The surface covered by the binder lies on an archaeal zinc finger ZPR1-type domain-containing protein, where strands and loops place hydrophobic side chains near a markedly acidic stretch. The binder is a 125-residue nanobody, and both chains are numbered sequentially, without an antibody numbering scheme.

Target sequence: MAIFHCIEEWRALALKTMASKPEGHVDLFCPSCSSETEHVTLREKEAGGGVDLLVRCSECNHVHTVILRPSKLVKIGMTLSDGKSSSFESIDSDDDEEIRVGDTFEHDGFEWTITRLEGQDARSMKKMVAGSIRRGWAIRVDRVIIPLTMTDGEVSRSSSMECSPDTIFSCETHIEVEGSTWVIRAIHTGKGRTLRGRRAAADIRRMYLHAE

Starting nanobody: EVQLLESGGGLVQPGGSLRLSCAASGRTDLLSAMGWFRQAPGKGREFVATIRLGSGRTYYGDSVKGRFTISRDNSKNTAYLQMNSLRAEDTAVYYCAARVSYGSSYSDPNSYLYWGQGTQVTVSS

All structures and effects on binding described here come from computational prediction, not from experiment. Each mutant is built from, and compared with, the best design so far, called the reference.

The first mutant is R57P/L113G/Y114A. In the starting nanobody, Arg57 of CDR2 forms a salt bridge with target Glu97, while Leu113 and Tyr114 of CDR3 make no lasting target contact. When these replacements are introduced, predicted binding is weakened, and they are discarded. The nanobody can no longer be placed reliably, perhaps because the charge pair is lost or because proline and glycine disturb the loops.

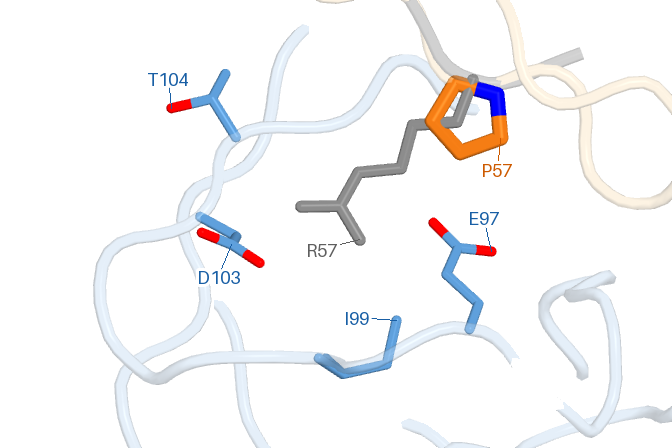
R57P laid onto the reference pose near target Glu97, Ile99 and Asp103, with the old side chain in gray, the new one in orange and target residues in blue. In every panel, a dashed line is a polar contact in that particular model; the text follows the consensus of the predictions, so the two can differ.

In L30M/G103A, the CDR1 residue replaced is Leu30, which rests against target Gly50, Val51 and Pro70; Gly103 of CDR3 has no steady partner. This mutant is predicted to bind worse and is dropped. Its binding mode is uncertain. Flexible methionine may fit the nonpolar patch less well than branched leucine, or CDR3 may need the backbone freedom of glycine.

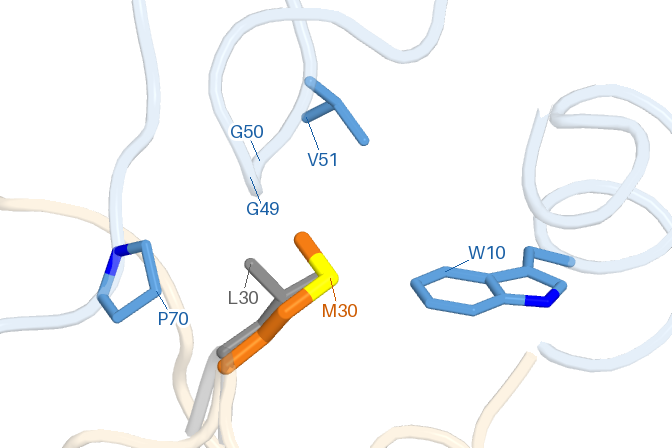
L30M superimposed on the reference pose, with target Gly50, Val51 and Pro70.

S111Y/L113Y puts tyrosines at two CDR3 positions that do not consistently touch the target. For this pair, predicted binding is lower, and the reference stands. No dependable pose emerges, and the original contacts do not explain the loss.

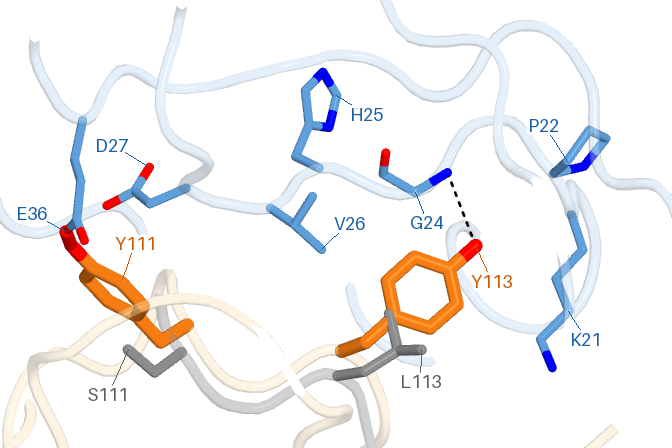
S111Y and L113Y with target Lys21, Pro22, Val26 and Asp27.

R27W/L113V replaces Arg27 of CDR1, which pairs with target Glu46 and hydrogen-bonds to the backbone of target Gly49, and also shortens the unengaged Leu113. Modelled target engagement is reduced relative to the reference, so neither replacement is kept. The new contacts are unresolved, but tryptophan cannot form a salt bridge, which may contribute.

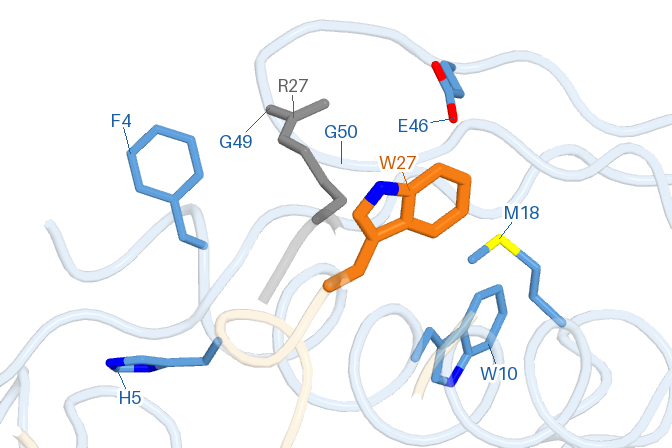
R27W with target Trp10, Glu46 and Gly49.

R27L/S101Y removes the same arginine along with Ser101 of CDR3, which hydrogen-bonds to the backbone of target Arg69 and to target Asp96. The prediction places this mutant below the reference, without a well-defined pose, and it is set aside. Either the missing charge or the bulk of tyrosine at a serine site could be responsible.

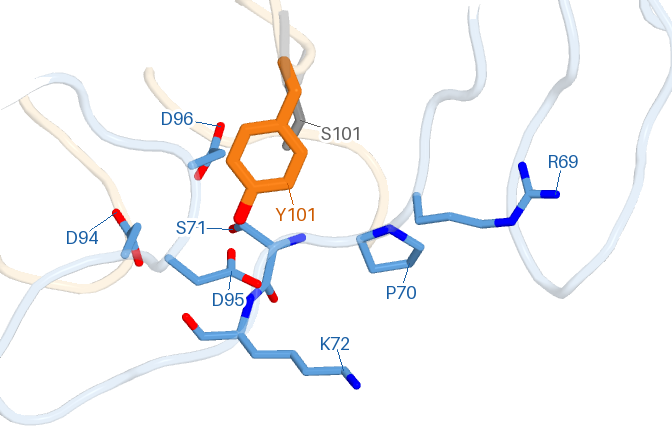
S101Y laid onto the reference pose, with target Arg69, Pro70 and Asp96.

L53Y/R57Y/P109Q spans CDR2 and CDR3. Leu53 grazes target Asp94, Arg57 pairs with target Glu97, and Pro109 just reaches target Lys21. With these replacements the nanobody is expected to bind less readily, and the mutant is dropped. Its placement is uncertain. Loss of the Arg57 salt bridge, shared with the first mutant, is a plausible cause, though neither mutant isolates it.

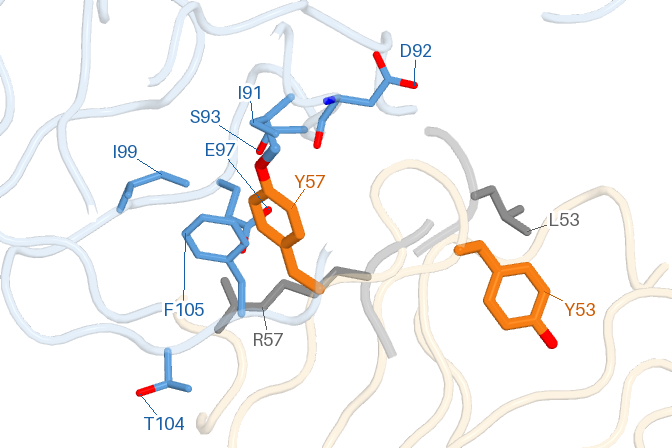
L53Y and R57Y with target Ile91, Ser93 and Glu97.

R52K/S101I alters the hydrogen-bonding Ser101 together with Arg52 of CDR2, which forms salt bridges with target Asp94, Asp96 and Glu97. When both enter the reference, predicted binding weakens, so neither is retained. No reliable complex is obtained. Lysine keeps the charge but may not span several carboxylates as the guanidinium group does, and isoleucine may crowd position 101.

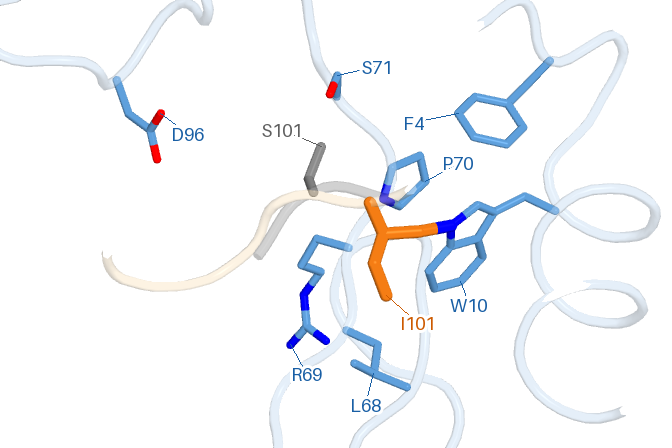
S101I with target Leu68, Arg69, Pro70 and Asp96.

L53N/Y59F changes two CDR2 residues: Leu53, in slight contact with target Asp94, and Tyr59, hydrogen-bonded to target Glu97. The mutant is computed to bind worse and is discarded. Its orientation is unsettled, but phenylalanine lacks the hydroxyl needed for that hydrogen bond, which offers one explanation.

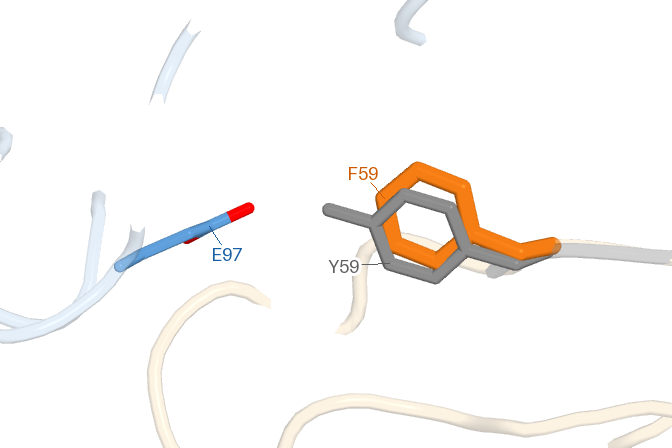
Y59F superimposed on the reference pose beside target Glu97.

S101P/S107Y lies wholly in CDR3, replacing the serine that bonds to target Arg69 and Asp96 and another with no regular partner. For this mutant, predicted binding is far higher, and it becomes the reference. The pose shifts: Pro101 lies against target Arg69, Pro70 and Asp96, while Tyr107 leans on and hydrogen-bonds to target Arg100. Framework Arg45 and Tyr95 meet target Pro22, and Asn110 gains a backbone hydrogen bond with target Asp27, although Arg52 loses its salt bridge to target Glu97. Compact proline may stiffen the loop where tyrosine and isoleucine fit poorly, and Tyr107 may add an anchor, but their contributions cannot be separated.

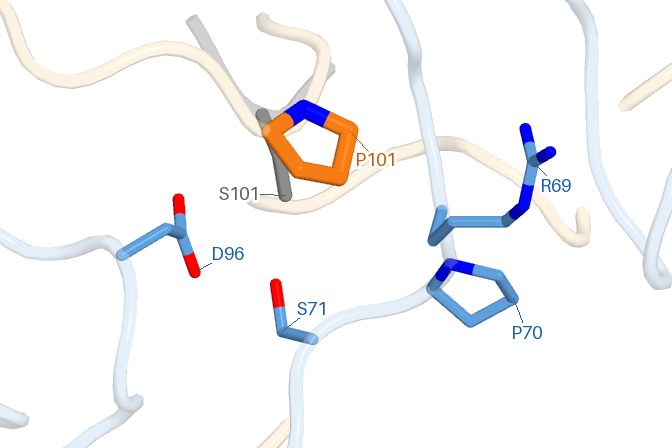
S101P with target Arg69, Pro70, Ser71 and Asp96.

S32D/Y59L/Y106W is built on this new reference. Ser32 of CDR1 skims target Ser71 and Asp96, Tyr59 rests on and hydrogen-bonds to target Glu97, and Tyr106 of CDR3 brushes target Arg100 and Asp103. Modelled engagement is greatly reduced, and the mutant is rejected. There is no trustworthy pose to inspect. Repulsion between the new aspartate and target Asp96 is a likely factor, as is the loss of the Tyr59 hydroxyl.

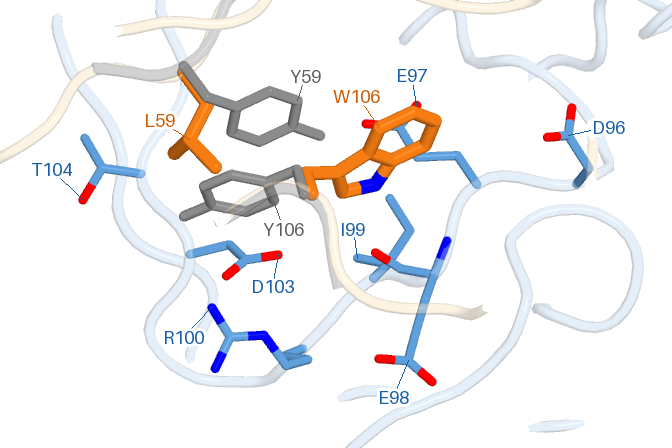
Y59L and Y106W laid onto the reference pose, with target Glu97, Arg100 and Asp103.

P101G/Y106R replaces the proline lying against target Arg69, Pro70 and Asp96, together with the lightly engaged Tyr106. The prediction puts it below the reference, which is retained. In a shifted pose, Gly101 makes only glancing contact. Arg106 pairs with target Asp103 and bonds to the backbone of target Glu98, but sits near the like charge of target Arg100. Tyr59 gains contact with target Asp103, whereas the Arg57 salt bridge and the Tyr95 contact with target Pro22 are among the losses. A looser loop and charge repulsion may outweigh the new interactions.

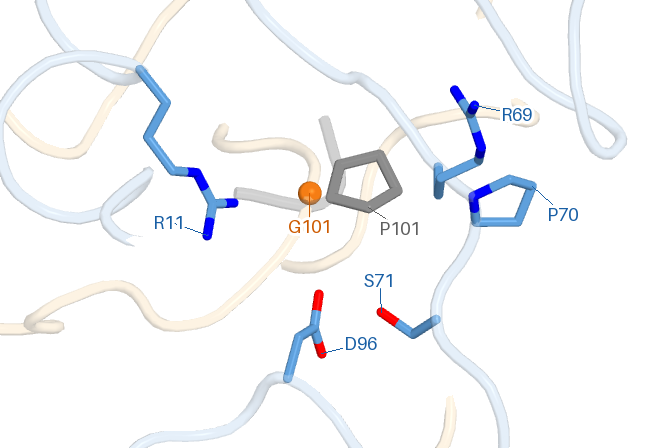
P101G with target Arg69, Pro70, Ser71 and Asp96.

In G54E/Y102P, Gly54 of CDR2 starts at the fringe of target Leu73 and Asp94. Tyr102 of CDR3 covers target Leu28 and Val66 and hydrogen-bonds to the backbone of target Phe29. The nanobody is now expected to bind much less readily, and both replacements are dropped. It finds no consistent position, probably because proline supplies neither the aromatic ring nor the hydroxyl, or because glutamate is repelled by the acidic surface.

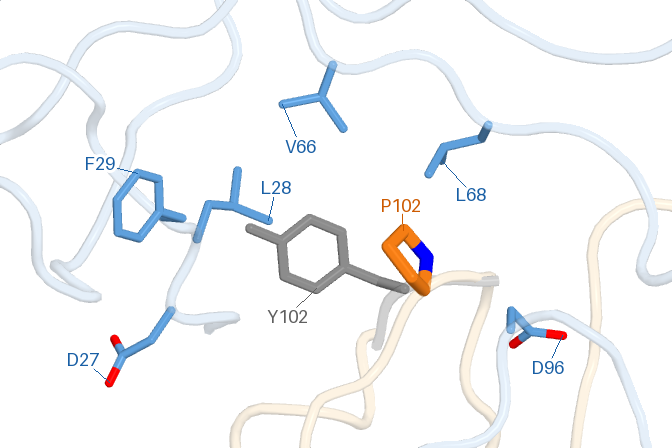
Y102P superimposed on the reference pose, with target Leu28, Phe29 and Val66.

D29L/Y106S/S111N involves peripheral residues. Asp29 of CDR1 grazes target Gly49 and Pro70, Tyr106 grazes target Arg100 and Asp103, and Ser111 has no stable contact. When these replacements are made, predicted binding improves, and all three pass into the reference. Leu29 and Asn111 only brush target Pro70 and Val26, respectively, and Ser106 has no steady partner. Elsewhere, Arg27 gains a salt bridge to target Glu44 and contact with target Val51, while hydrogen bonds from Ser55 to target Asp94 and from Asn110 to target Asp27 lapse. Direct contacts explain little here, although removing a negative charge may favor approach to an acidic target.

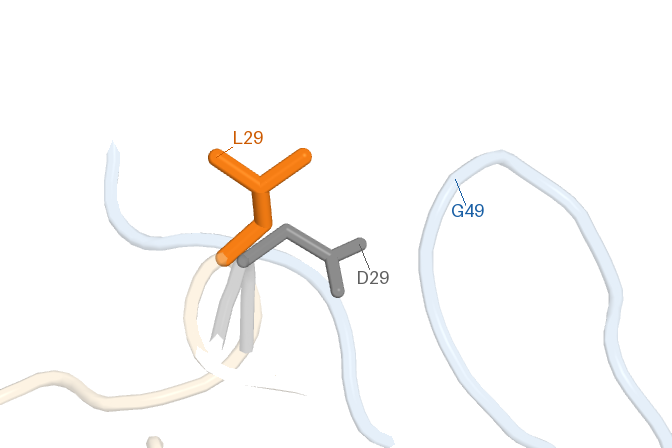
D29L with target Gly49.

L30P/S32L is confined to CDR1, where Leu30 now sits against target Val51, Leu68 and Arg69, and Ser32 lightly contacts target Ser71, Asp94 and Asp96. This mutant is predicted to bind far worse and is not kept. Its contacts cannot be assigned. Proline may distort the loop and remove a hydrophobic anchor, while leucine at position 32 offers its polar neighbors no side-chain hydrogen bond.

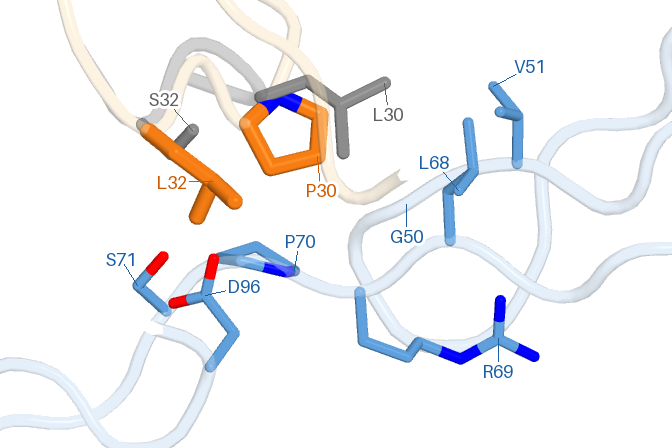
L30P and S32L laid onto the reference pose, with target Val51, Leu68, Ser71 and Asp96.

S32N/P109Q replaces the same lightly engaged serine, along with Pro109 of CDR3, which has no persistent contact in this reference. For this pair, predicted binding is higher, and both are adopted. Asn32 hydrogen-bonds to target Ser71 and Asp96, whereas Gln109 remains unengaged. Leu30 trades target Arg69 for Gly50 and Pro70, Ser55 bonds to target Glu97, and Arg27 releases target Glu46 and Val51. A neutral amide can donate hydrogen bonds where aspartate and leucine cannot, making Asn32 the likelier contributor, though it is not tested alone.

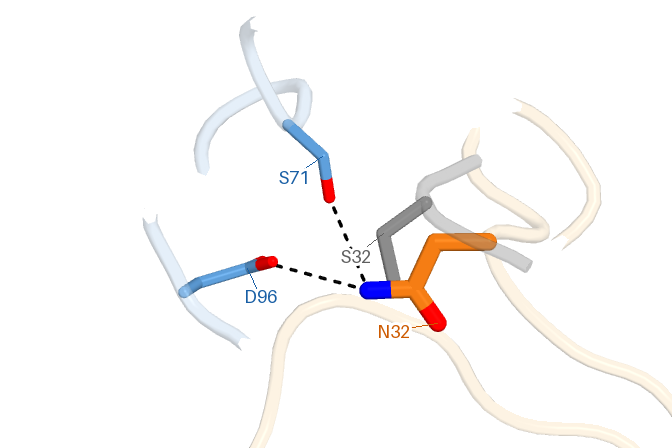
S32N with target Ser71 and Asp96.

The best design overall carries D29L/S32N/S101P/Y106S/S107Y/P109Q/S111N. It is predicted to bind far better than the starting nanobody, with a confidently modelled interface.

Final nanobody: EVQLLESGGGLVQPGGSLRLSCAASGRTLLLNAMGWFRQAPGKGREFVATIRLGSGRTYYGDSVKGRFTISRDNSKNTAYLQMNSLRAEDTAVYYCAARVPYGSSSYDQNNYLYWGQGTQVTVSS

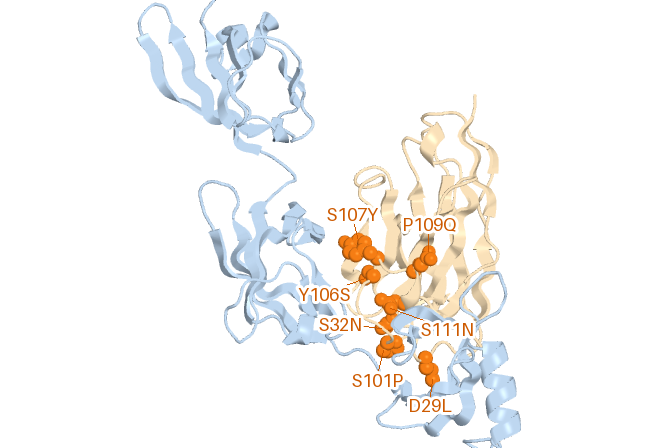
The whole final complex, with the target in pale blue, the nanobody in pale orange and side chains that differ from the start as orange spheres.

The predictions favor a binder that meets target Asp94, Asp96 and Glu97 with positive charges and hydrogen-bond donors: arginines at 52 and 57, asparagine at 32, and the hydroxyls of Ser55 and Tyr59. Binder Arg27 adds a separate salt bridge to target Glu44. The nonpolar surface formed by target Leu28, Val51, Val66, Leu68 and Pro70 is matched by binder Leu30, Val100 and Leu113, a compact proline at 101 and an aromatic tyrosine at 102. Binder Tyr107 extends the interface to target Arg100 and Asp103, while framework Arg45 and Tyr95 cover target Pro22.

Because every mutant combines replacements, preferences at single positions remain inferences. With that limit, the predictions argue against acidic residues facing the acidic stretch, bulky side chains or glycine at 101, proline at 30 or 102, and removal of the interface arginines or the Tyr59 hydroxyl.